This site asks a binder to cover exposed hydrophobic side chains while also accommodating the charged ones around them. The target is an AraC effector-binding domain-containing protein, and the binder is a nanobody. Every verdict on binding here comes from scoring a predicted interface, so neither structures nor outcomes are measured.

Target sequence: MDQQTTQPLEPRMKDGKALVIAGVQGRYSKATAGDIPKLWGVFDDSVKHIKKRVDGVSYGVCHNPSHGEFDYMAGVEVPSKGDVPSNFEFVELPAHHYAVFPHYGPVQALEQTYERIMFEWLPHSGYKVAGADFERYSADFDVRKGTGTVEIWLPVEPR

Starting nanobody: QVQLVESGGGLVQAGGSLRLSCAASGLTDSIDYYAWFRRAPGKEREFVAAIYVSGGRTYYADSVKGRFTISRDHAKNTVSLQMNSLRPEDTAVYYCAAPTGPLRGLEYDLGEFDYWGQGTRVTVSA

The predicted pose of the binder on its target:
């Protein structure tokens, strides 16, 4: 069976600690969200200058929605705010209970995974969204080699 | 900036059908999704169906799957909800809604869509 057409959405539930993410950020709308890959390019060029990176995981954080726009950060976990390149900013994510969904297929299809989460899973889950969500890319993630994993971490609380 | 106007509600016997329509006007280029919600007497508003403008992907609440069909006419800028095999528990005011921008973040949940119609009443008699 084709995993994208028949696989039920079954998240793993996890309590996540507070995180400090350092990275490059932009402000996006529907019209400009197609430019997010360029932000990842800037991040990739700069990330080697992060001296106190916690691990090899990368984060795509979506936050501060307003008037059809949102902030998006391409970043990595750091232990605290500290020395980073001048074009880097920080996002603090509080501790949350998360529904964690694996993403199958190319990163270009992430939008469809979000749609399934929001329309197929969330209404029946007994949960509501509690804050900023993020993509989590494994340390060995490489779109060219097809290695690694992408997960969507959705913070939730009881409805 | 966006106006949504529902029509097609009415009284129907159980097992019958109705087709609801939502006419969208104004600055609709920013709309990614149209959705139908409903509010039954004494209950909170609940999700019914959604349609993604690009690609036409559709989603349904479990309670209406197989009975309701959402569709969009791009040329007329209308969204329709075909409701078949109606039951008394489908009695509600039905609302068309649209967010601005993508689903990500907090704008989606809890009916925090930017635009809502006034609603159209559907009554299903036993």
């Amino acid at each position: 069976m084709d995993q994208q057409t028949t696989q039920p959405l079954e998240p793993r539930m996890k309590d996540g600690k507070a995180l400090v993410i350092a990275g490059v950020q932009g402000r996006y709308s529907k019209a400009t969200a197609g430019d997010i890959p360029k932000l990842w390019g800037v991040f990739d060029d700069s990330v080697k200058h992060i001296k106190k990176r916690v691990d090899g995981v990368s984060y795509g954080v979506c936050h501060n929605p307003s008037h059809g726009e949102f902030d998006y950060m391409a970043g990595v976990e750091v232990p605290s705010k500290g020395d980073v390149p001048s074009n880097f900013e920080f996002v603090e994510l509080p501790a949350h209970h998360y529904a964690v969904f694996p993403h199958y297929g190319p990163v270009q299809a992430l939008e469809q995974t979000y749609e399934r989460i929001m329309f197929e899973w969330l209404p029946h889950s007994g949960y509501k969204v509690a804050g900023a969500d993020f993509e989590r890319y494994s340390a060995d993630f490489d779109v060219r080699k097809g290695t690694g994993t992408v997960e969507i971490w959705l913070p939730v609380e009881p409805r | 900036q966006v106006q949504l106007v529902e029509s097609g509600g009415g009284l129907v016997q159980a097992g019958g059908s109705l087709r609801l329509s939502c006419a969208a006007s104004g600055l609709t280029d920013s709309i990614d999704y149209y959705a139908w919600f409903r509010r039954a007497p004494g209950k909170e508003r609940e999700f019914v169906a959604a349609i993604y403008v690009s690609g036409g992907r559709t989603y349904y609440a479990d309670s209406v799957k197989g009975r309701f069909t959402i569709s969009r006419d791009h040329a007329k800028n209308t969204v329709s909800l075909q409701m078949n095999s109606l039951r008394p528990e489908d009695t509600a005011v039905y609302y068309c809604a649209a967010p601005t921008g993508p689903l990500r973040g907090l704008e989606y949940d809890l009916g925090e869509f930017d635009y809502w119609g006034q609603g159209t009443r559907v009554t299903v008699s036993a």

Numbering is sequential along each chain, with no antibody scheme. Each candidate makes substitutions in the incumbent, the best nanobody so far, and is compared with it.

### Candidate 1: positions 32 and 100

Asp32→Asn changes a CDR1 residue that forms a salt bridge with target Lys30, and Thr100→Leu changes a CDR3 residue that grazes target His67 and Gly68. The pair scores above the start and becomes the incumbent. Asn32 hydrogen-bonds to target Lys30, while Leu100 rests against target His67. The added packing may outweigh the lost charge pair, but neither substitution is tested alone.

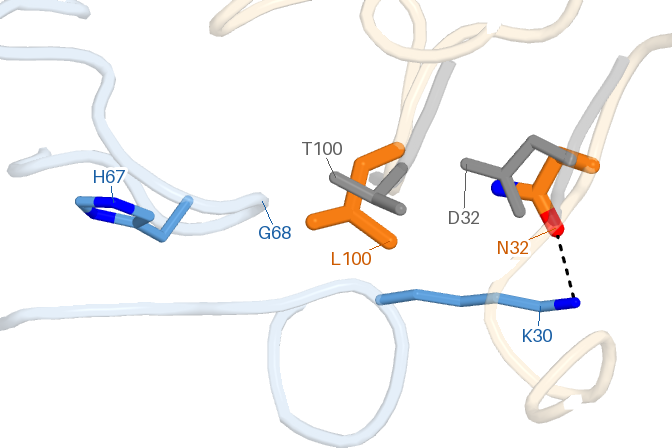
Asp32→Asn and Thr100→Leu, with old side chains gray, new ones orange, and target Lys30, His67 and Gly68 blue. These views use one predicted model apiece and draw its polar contacts as dashes; some don't hold up in repeat predictions, and the text doesn't count them.

### Candidate 2: positions 52 and 110

Tyr52→Trp enlarges a CDR2 residue lightly touching target Glu111 and Glu115. Leu110→Tyr alters a CDR3 contact with target Met118 and Pro123. Predicted affinity decreases sharply, and no reliable binding mode emerges. Either larger ring could be crowding the interface.

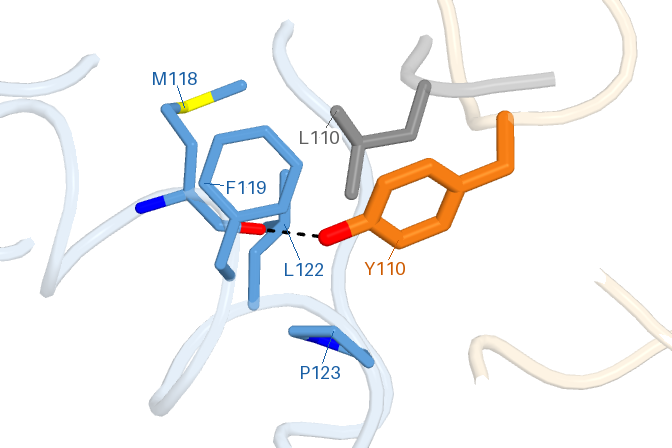
Leu110→Tyr beside target Met118, Phe119, Leu122 and Pro123.

### Candidate 3: position 103

Leu103→His replaces a CDR3 side chain lying against target Glu115, Met118 and Phe119. It is predicted to be very damaging, and the nanobody cannot be placed with confidence. A flat, polar ring probably fits this largely hydrophobic spot less well than leucine.

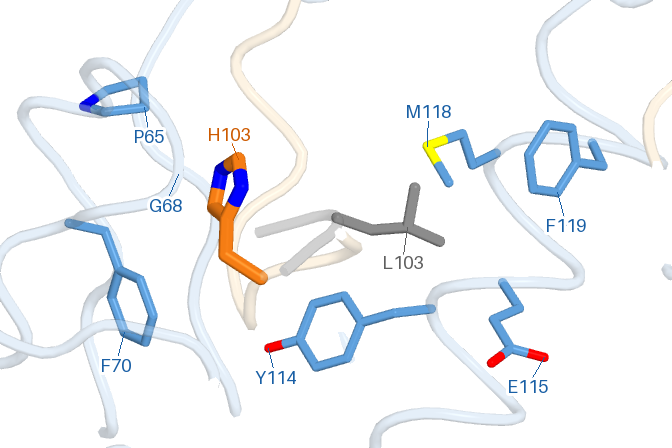
Leu103→His near target Tyr114, Glu115, Met118 and Phe119.

### Candidate 4: positions 32, 107 and 111

Asn32→Asp restores the charge on the residue hydrogen-bonded to target Lys30. Glu107→Phe and Gly111→Asp change CDR3 residues with no consistent target contact. This candidate is far superior by the score, and all three substitutions carry forward.

Phe107 nestles among target Tyr114, Ile117, Met118, Val129 and Leu154. Asp32 regains its salt bridge, while Asp111 has no stable partner in this model. Covering the hydrophobic patch with phenylalanine is the likeliest explanation, although the grouped changes prevent assigning credit.

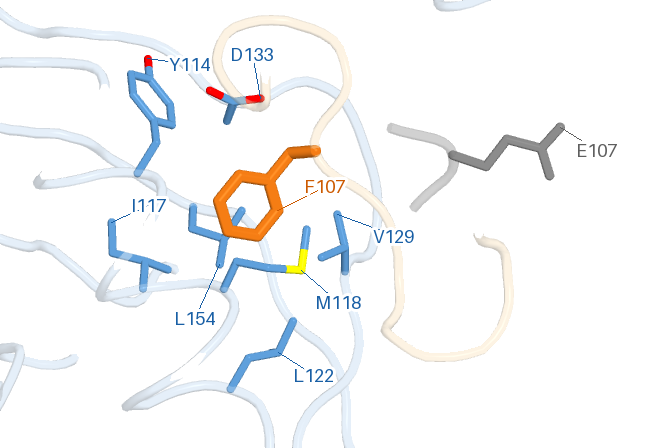
Glu107→Phe among target Tyr114, Ile117, Met118, Val129 and Leu154, with the old binder overlaid on the new pose.

### Candidate 5: position 110

Leu110→Pro replaces the leucine touching target Met118, Leu122 and Pro123. The predicted effect is strongly negative, with no dependable model of the complex. Proline has less reach and restricts the backbone, so both packing and loop shape may suffer.

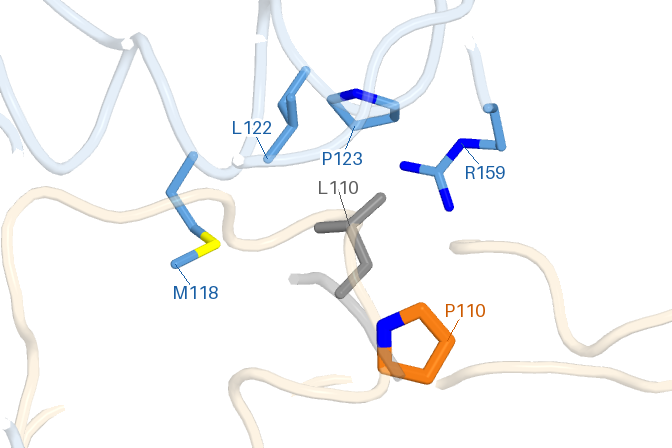
Leu110→Pro overlaid on the earlier pose, near target Met118, Leu122 and Pro123.

### Candidate 6: position 108

Tyr108→Pro changes a CDR3 residue resting on target Met118. It is predicted to be advantageous and joins the incumbent. Pro108 still touches that methionine, so the contacts do not explain the gain. Proline may favor the bound shape of the loop at this position.

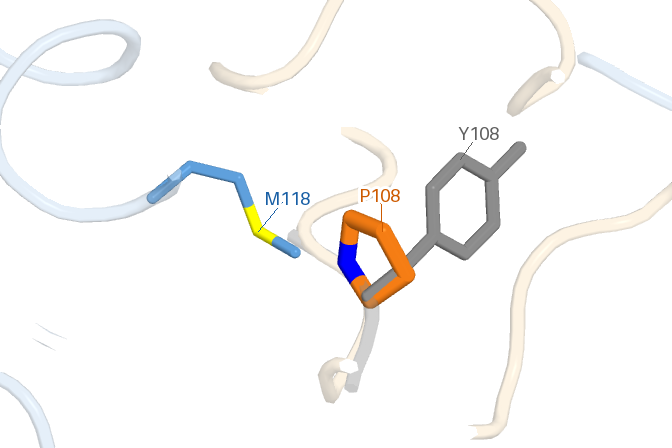
Tyr108→Pro beside target Met118.

### Candidate 7: position 107

Phe107→Arg puts a charge where the ring meets target Tyr114, Ile117, Met118, Val129 and Leu154. The result scores below the incumbent. Of those partners, arginine retains only Val129, suggesting that this patch prefers a broad nonpolar surface.

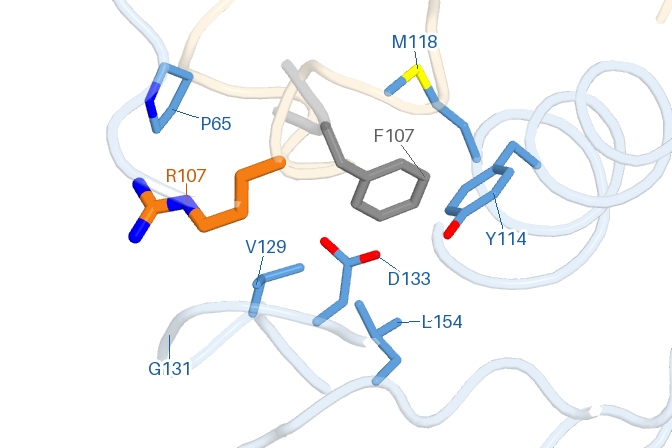
Phe107→Arg near target Tyr114, Met118, Val129, Asp133 and Leu154.

### Candidate 8: positions 32 and 59

Asp32→Arg reverses the charge paired with target Lys30. Tyr59→Val removes a CDR2 side chain that hydrogen-bonds to target Glu115 and also touches target Arg116 and Phe119. Predicted affinity decreases greatly, and the binding geometry becomes uncertain. Repulsion from the lysine and loss of the tyrosine's contacts could both contribute.

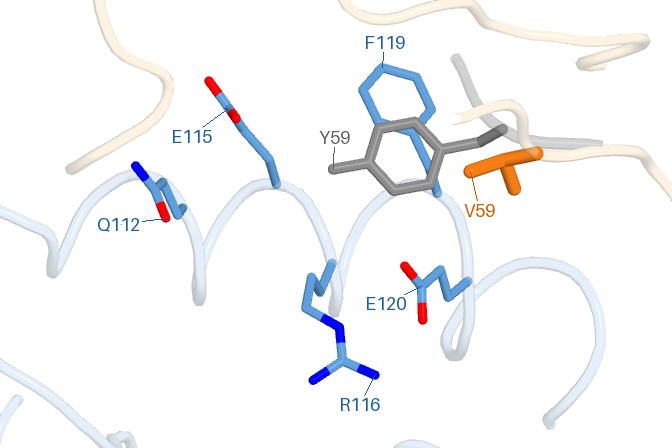
Tyr59→Val near target Glu115, Arg116 and Phe119.

### Candidate 9: positions 103, 108 and 111

Leu103→Phe enlarges a residue now touching target Tyr114, Glu115 and Met118, with a backbone hydrogen bond to target Glu111. Pro108→Tyr reverts the contact with target Met118, and Asp111→Gly removes a salt bridge that this incumbent makes to target Arg159.

The combination is far inferior by the score. Phe103 keeps only target Met118, and Tyr108 moves to target Pro65. CDR3 appears to rearrange, though the responsible substitution is unclear.

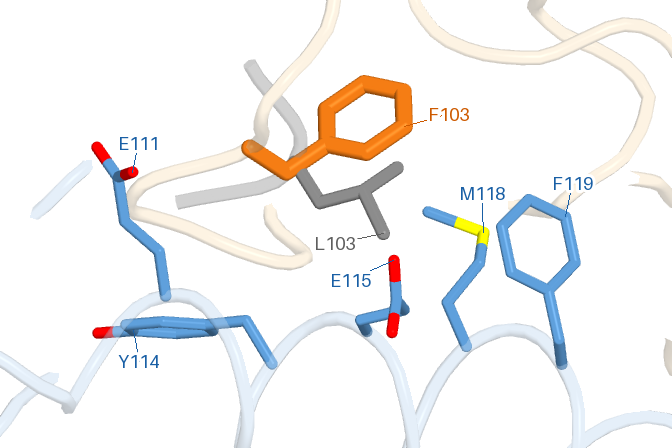
Leu103→Phe near target Glu111, Tyr114, Glu115 and Met118.

### Candidate 10: position 32

Asp32→Lys reverses a charge that pairs with target Lys30 but also lies near the like charge of target Glu111. The predicted effect is large and negative. The nanobody shifts, the salt bridge disappears, and Lys32 only brushes the glutamate. Complementing the target's lysine seems to matter more than relieving repulsion between the acids.

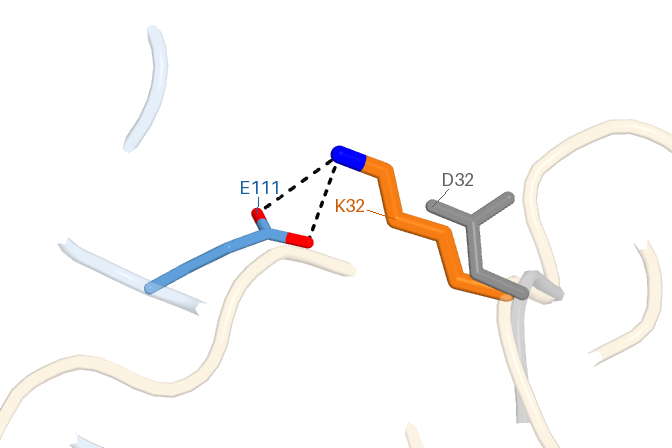
Asp32→Lys near target Glu111, with the old binder overlaid on the new pose.

### Candidate 11: positions 107 and 109

Phe107→Leu shrinks the side chain on the hydrophobic patch around target Ile117. Asp109→Ser removes a CDR3 acid that touches target Lys128 and Val129 and pairs with target Arg159. Together they score far below the incumbent and yield no trustworthy pose. Reduced hydrophobic coverage, the missing charge, or both may be responsible.

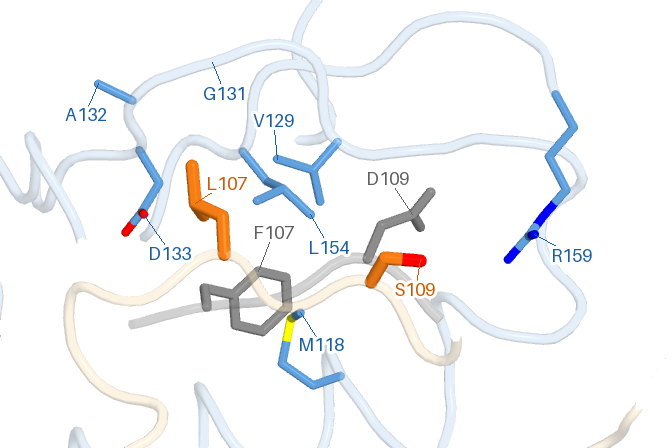
Phe107→Leu and Asp109→Ser near target Met118, Val129, Leu154 and Arg159.

### Candidate 12: position 109

Asp109→Ser now comes alone, replacing the same partner of target Lys128, Val129 and Arg159. It is predicted to be severely damaging. Serine makes no lasting contact, and the binder's Tyr33 loses its hydrogen bonds to target Glu111 and Glu115. The aspartate may therefore help position the wider interface. Its loss could also account for candidate 11, leaving leucine at 107 unresolved.

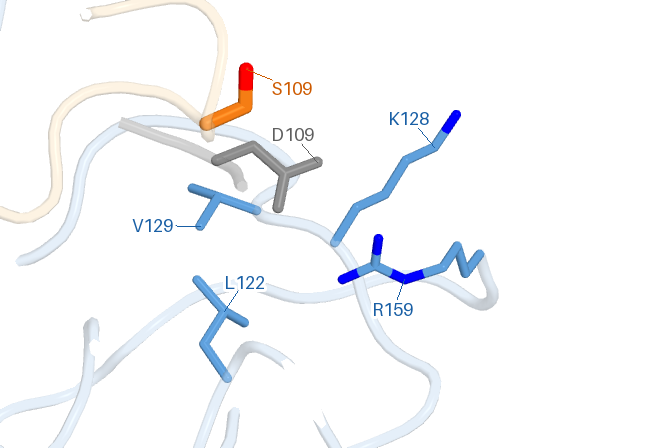
Asp109→Ser near target Lys128, Val129 and Arg159.

### Candidate 13: positions 106 and 110

Leu106→Ser shortens a CDR3 residue lying against target Pro65, Gly68, Glu69 and Phe70. Leu110→Ile reshapes the contact with target Met118, Leu122 and Pro123. Predicted affinity decreases. Ser106 merely skims target Pro65 and Glu69, and Ile110 no longer reaches target Leu122, so thinner packing at either position is a plausible cause.

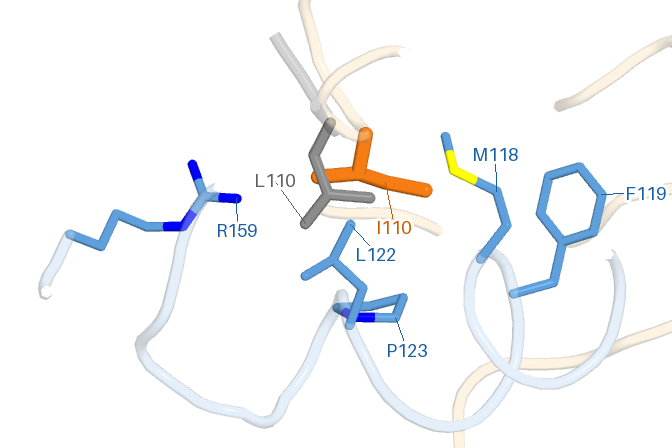
Leu110→Ile beside target Met118, Leu122 and Pro123.

### Candidate 14: positions 103, 104 and 111

Leu103→Phe and Asp111→Gly alter the contacts around target Tyr114 and Arg159, respectively. With them comes Arg104→Gly, removing a CDR3 side chain that touches target Ile36 and Tyr114, hydrogen-bonds to target Tyr72 and pairs with target Glu135. The trio scores far below the incumbent, with no convincing bound arrangement. Losing the arginine's network is plausibly costly, but its share cannot be separated.

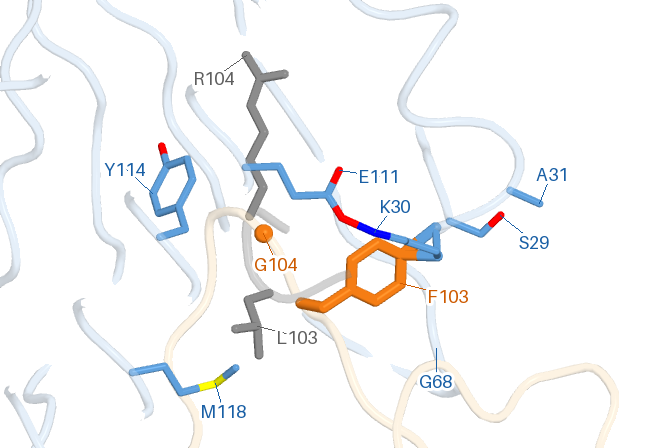
Arg104→Gly and Leu103→Phe near target Glu111, Tyr114 and Met118.

### Candidate 15: positions 102 and 103

Pro102→Gly removes a CDR3 ring touching target Lys30, while Leu103→Phe adds one beside target Tyr114, Glu115 and Met118. By the score, this pair is greatly inferior. Gly102 grazes target Glu111, and Phe103 meets target Phe70 instead of the helix. Extra flexibility next to extra bulk may displace the loop.

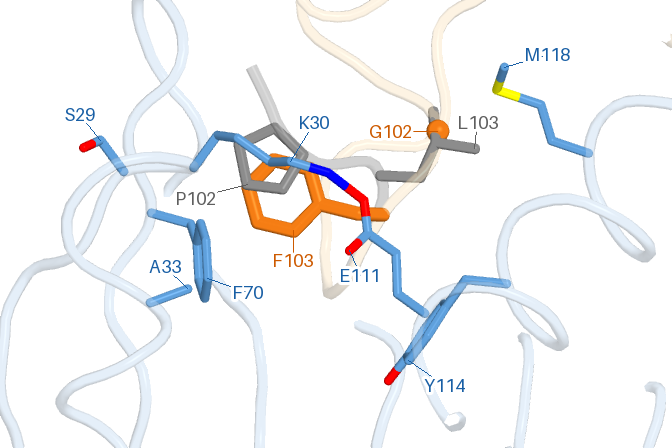
Leu103→Phe and Pro102→Gly near target Lys30, Phe70, Glu111 and Tyr114.

### Candidate 16: position 103

Leu103→Phe is the sole substitution, again at the contact with target Tyr114, Glu115 and Met118. Predicted affinity decreases steeply. Phe103 makes only glancing contact with target Tyr114, its backbone hydrogen bond to target Glu111 is gone, and the binder's Tyr33 loses its hydrogen bonds too.

Taken with histidine, this suggests that the position needs leucine's shape as well as its hydrophobicity. This substitution could explain candidates 9, 14 and 15 by itself, so they say little about their other changes.

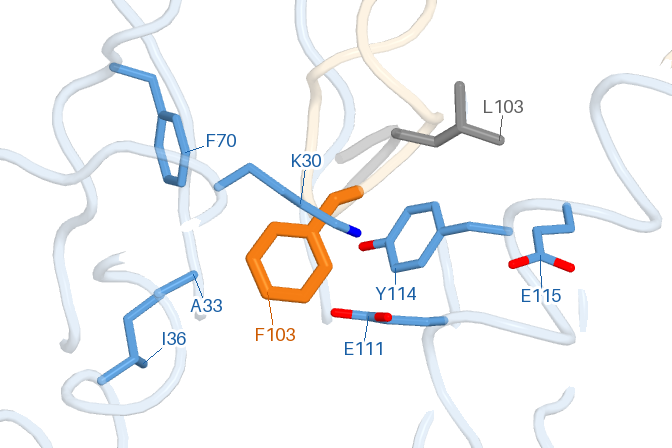
Leu103→Phe near target Phe70, Glu111, Tyr114 and Glu115.

### Candidate 17: positions 57, 100 and 110

Arg57→Phe removes a CDR2 charge that touches target Gln112 and pairs with target Glu115. Leu100→Glu puts an acid against target His67 and Gly68, and Leu110→Ile alters the packing around target Leu122. The predicted effect is strongly negative, and the pose is unresolved. A lost salt bridge and poorer nonpolar contacts may add up.

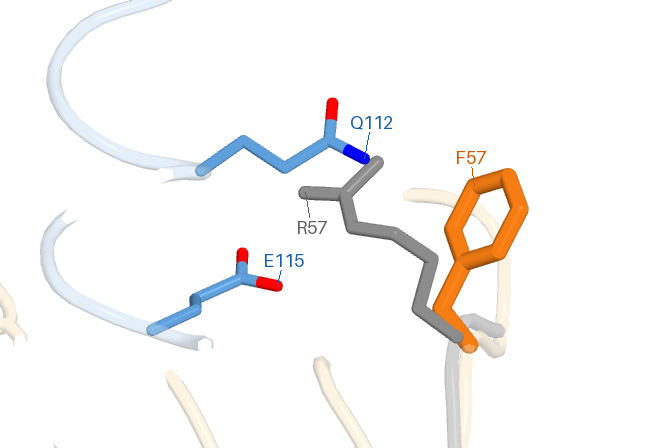
Arg57→Phe overlaid on the earlier pose, beside target Gln112 and Glu115.

### Candidate 18: positions 33, 52 and 109

Tyr33→Phe removes the CDR1 hydroxyl at a residue hydrogen-bonded to target Glu111 and Glu115. Tyr52→Arg changes another contact with target Glu115, and Asp109→Met removes an acid paired with target Arg159. The set is predicted to be highly damaging.

In a shifted pose, Phe33 still touches target Glu115 and Phe119, Arg52 forms a salt bridge with that glutamate, and Met109 lies on target Met118. The new contacts apparently cannot replace the lost polar ones.

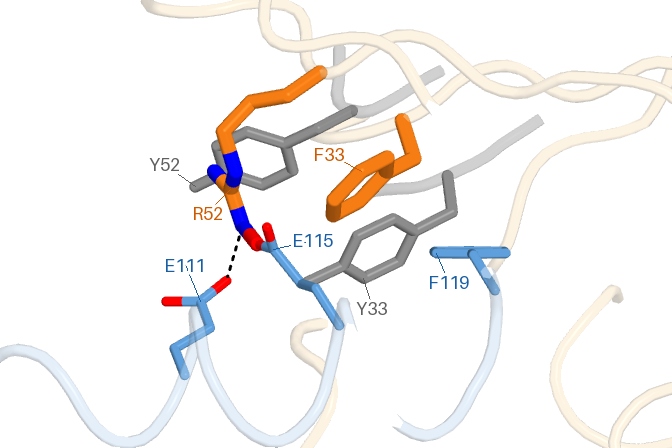
Tyr33→Phe and Tyr52→Arg near target Glu111, Glu115 and Phe119.

### What this target wants

The best design is candidate 6, which scores far above the start and has a confidently predicted interface. Its net substitutions are Thr100→Leu, Glu107→Phe, Tyr108→Pro and Gly111→Asp.

Its sequence: QVQLVESGGGLVQAGGSLRLSCAASGLTDSIDYYAWFRRAPGKEREFVAAIYVSGGRTYYADSVKGRFTISRDHAKNTVSLQMNSLRPEDTAVYYCAAPLGPLRGLFPDLDEFDYWGQGTRVTVSA

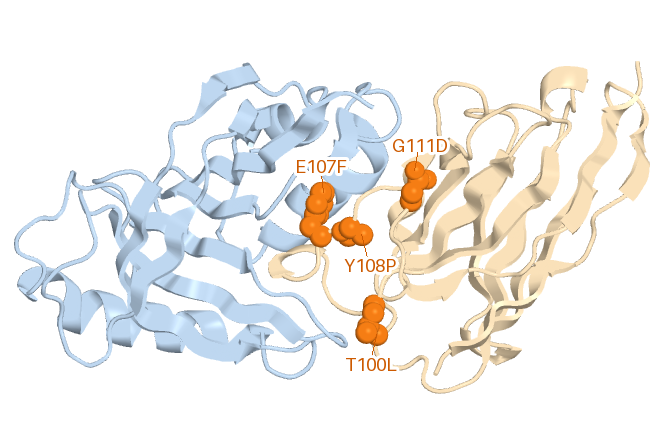
The whole complex, with the target pale blue, the binder pale orange, and side chains differing from the start as orange spheres.

The predictions favor a hydrophobic CDR3 fitted around target Tyr114, Met118 and Leu122. Single substitutions support the binder's Leu103, Phe107 and Leu110, along with proline at 108. Leucines at 100 and 106 also look useful, though that evidence comes from combined changes.

Around this core, the predictions favor complementary charges, most clearly binder Asp32 facing target Lys30 and binder Asp109 facing target Arg159. The modelled interface also has binder Tyr33, Arg57 and Tyr59 engaging target Glu115, and binder Arg104 pairing with target Glu135, although none is tested alone.

The binder changes to avoid, on these predictions, are a positive charge at 32 or 107, histidine or phenylalanine at 103, loss of the acid at 109, and proline at 110.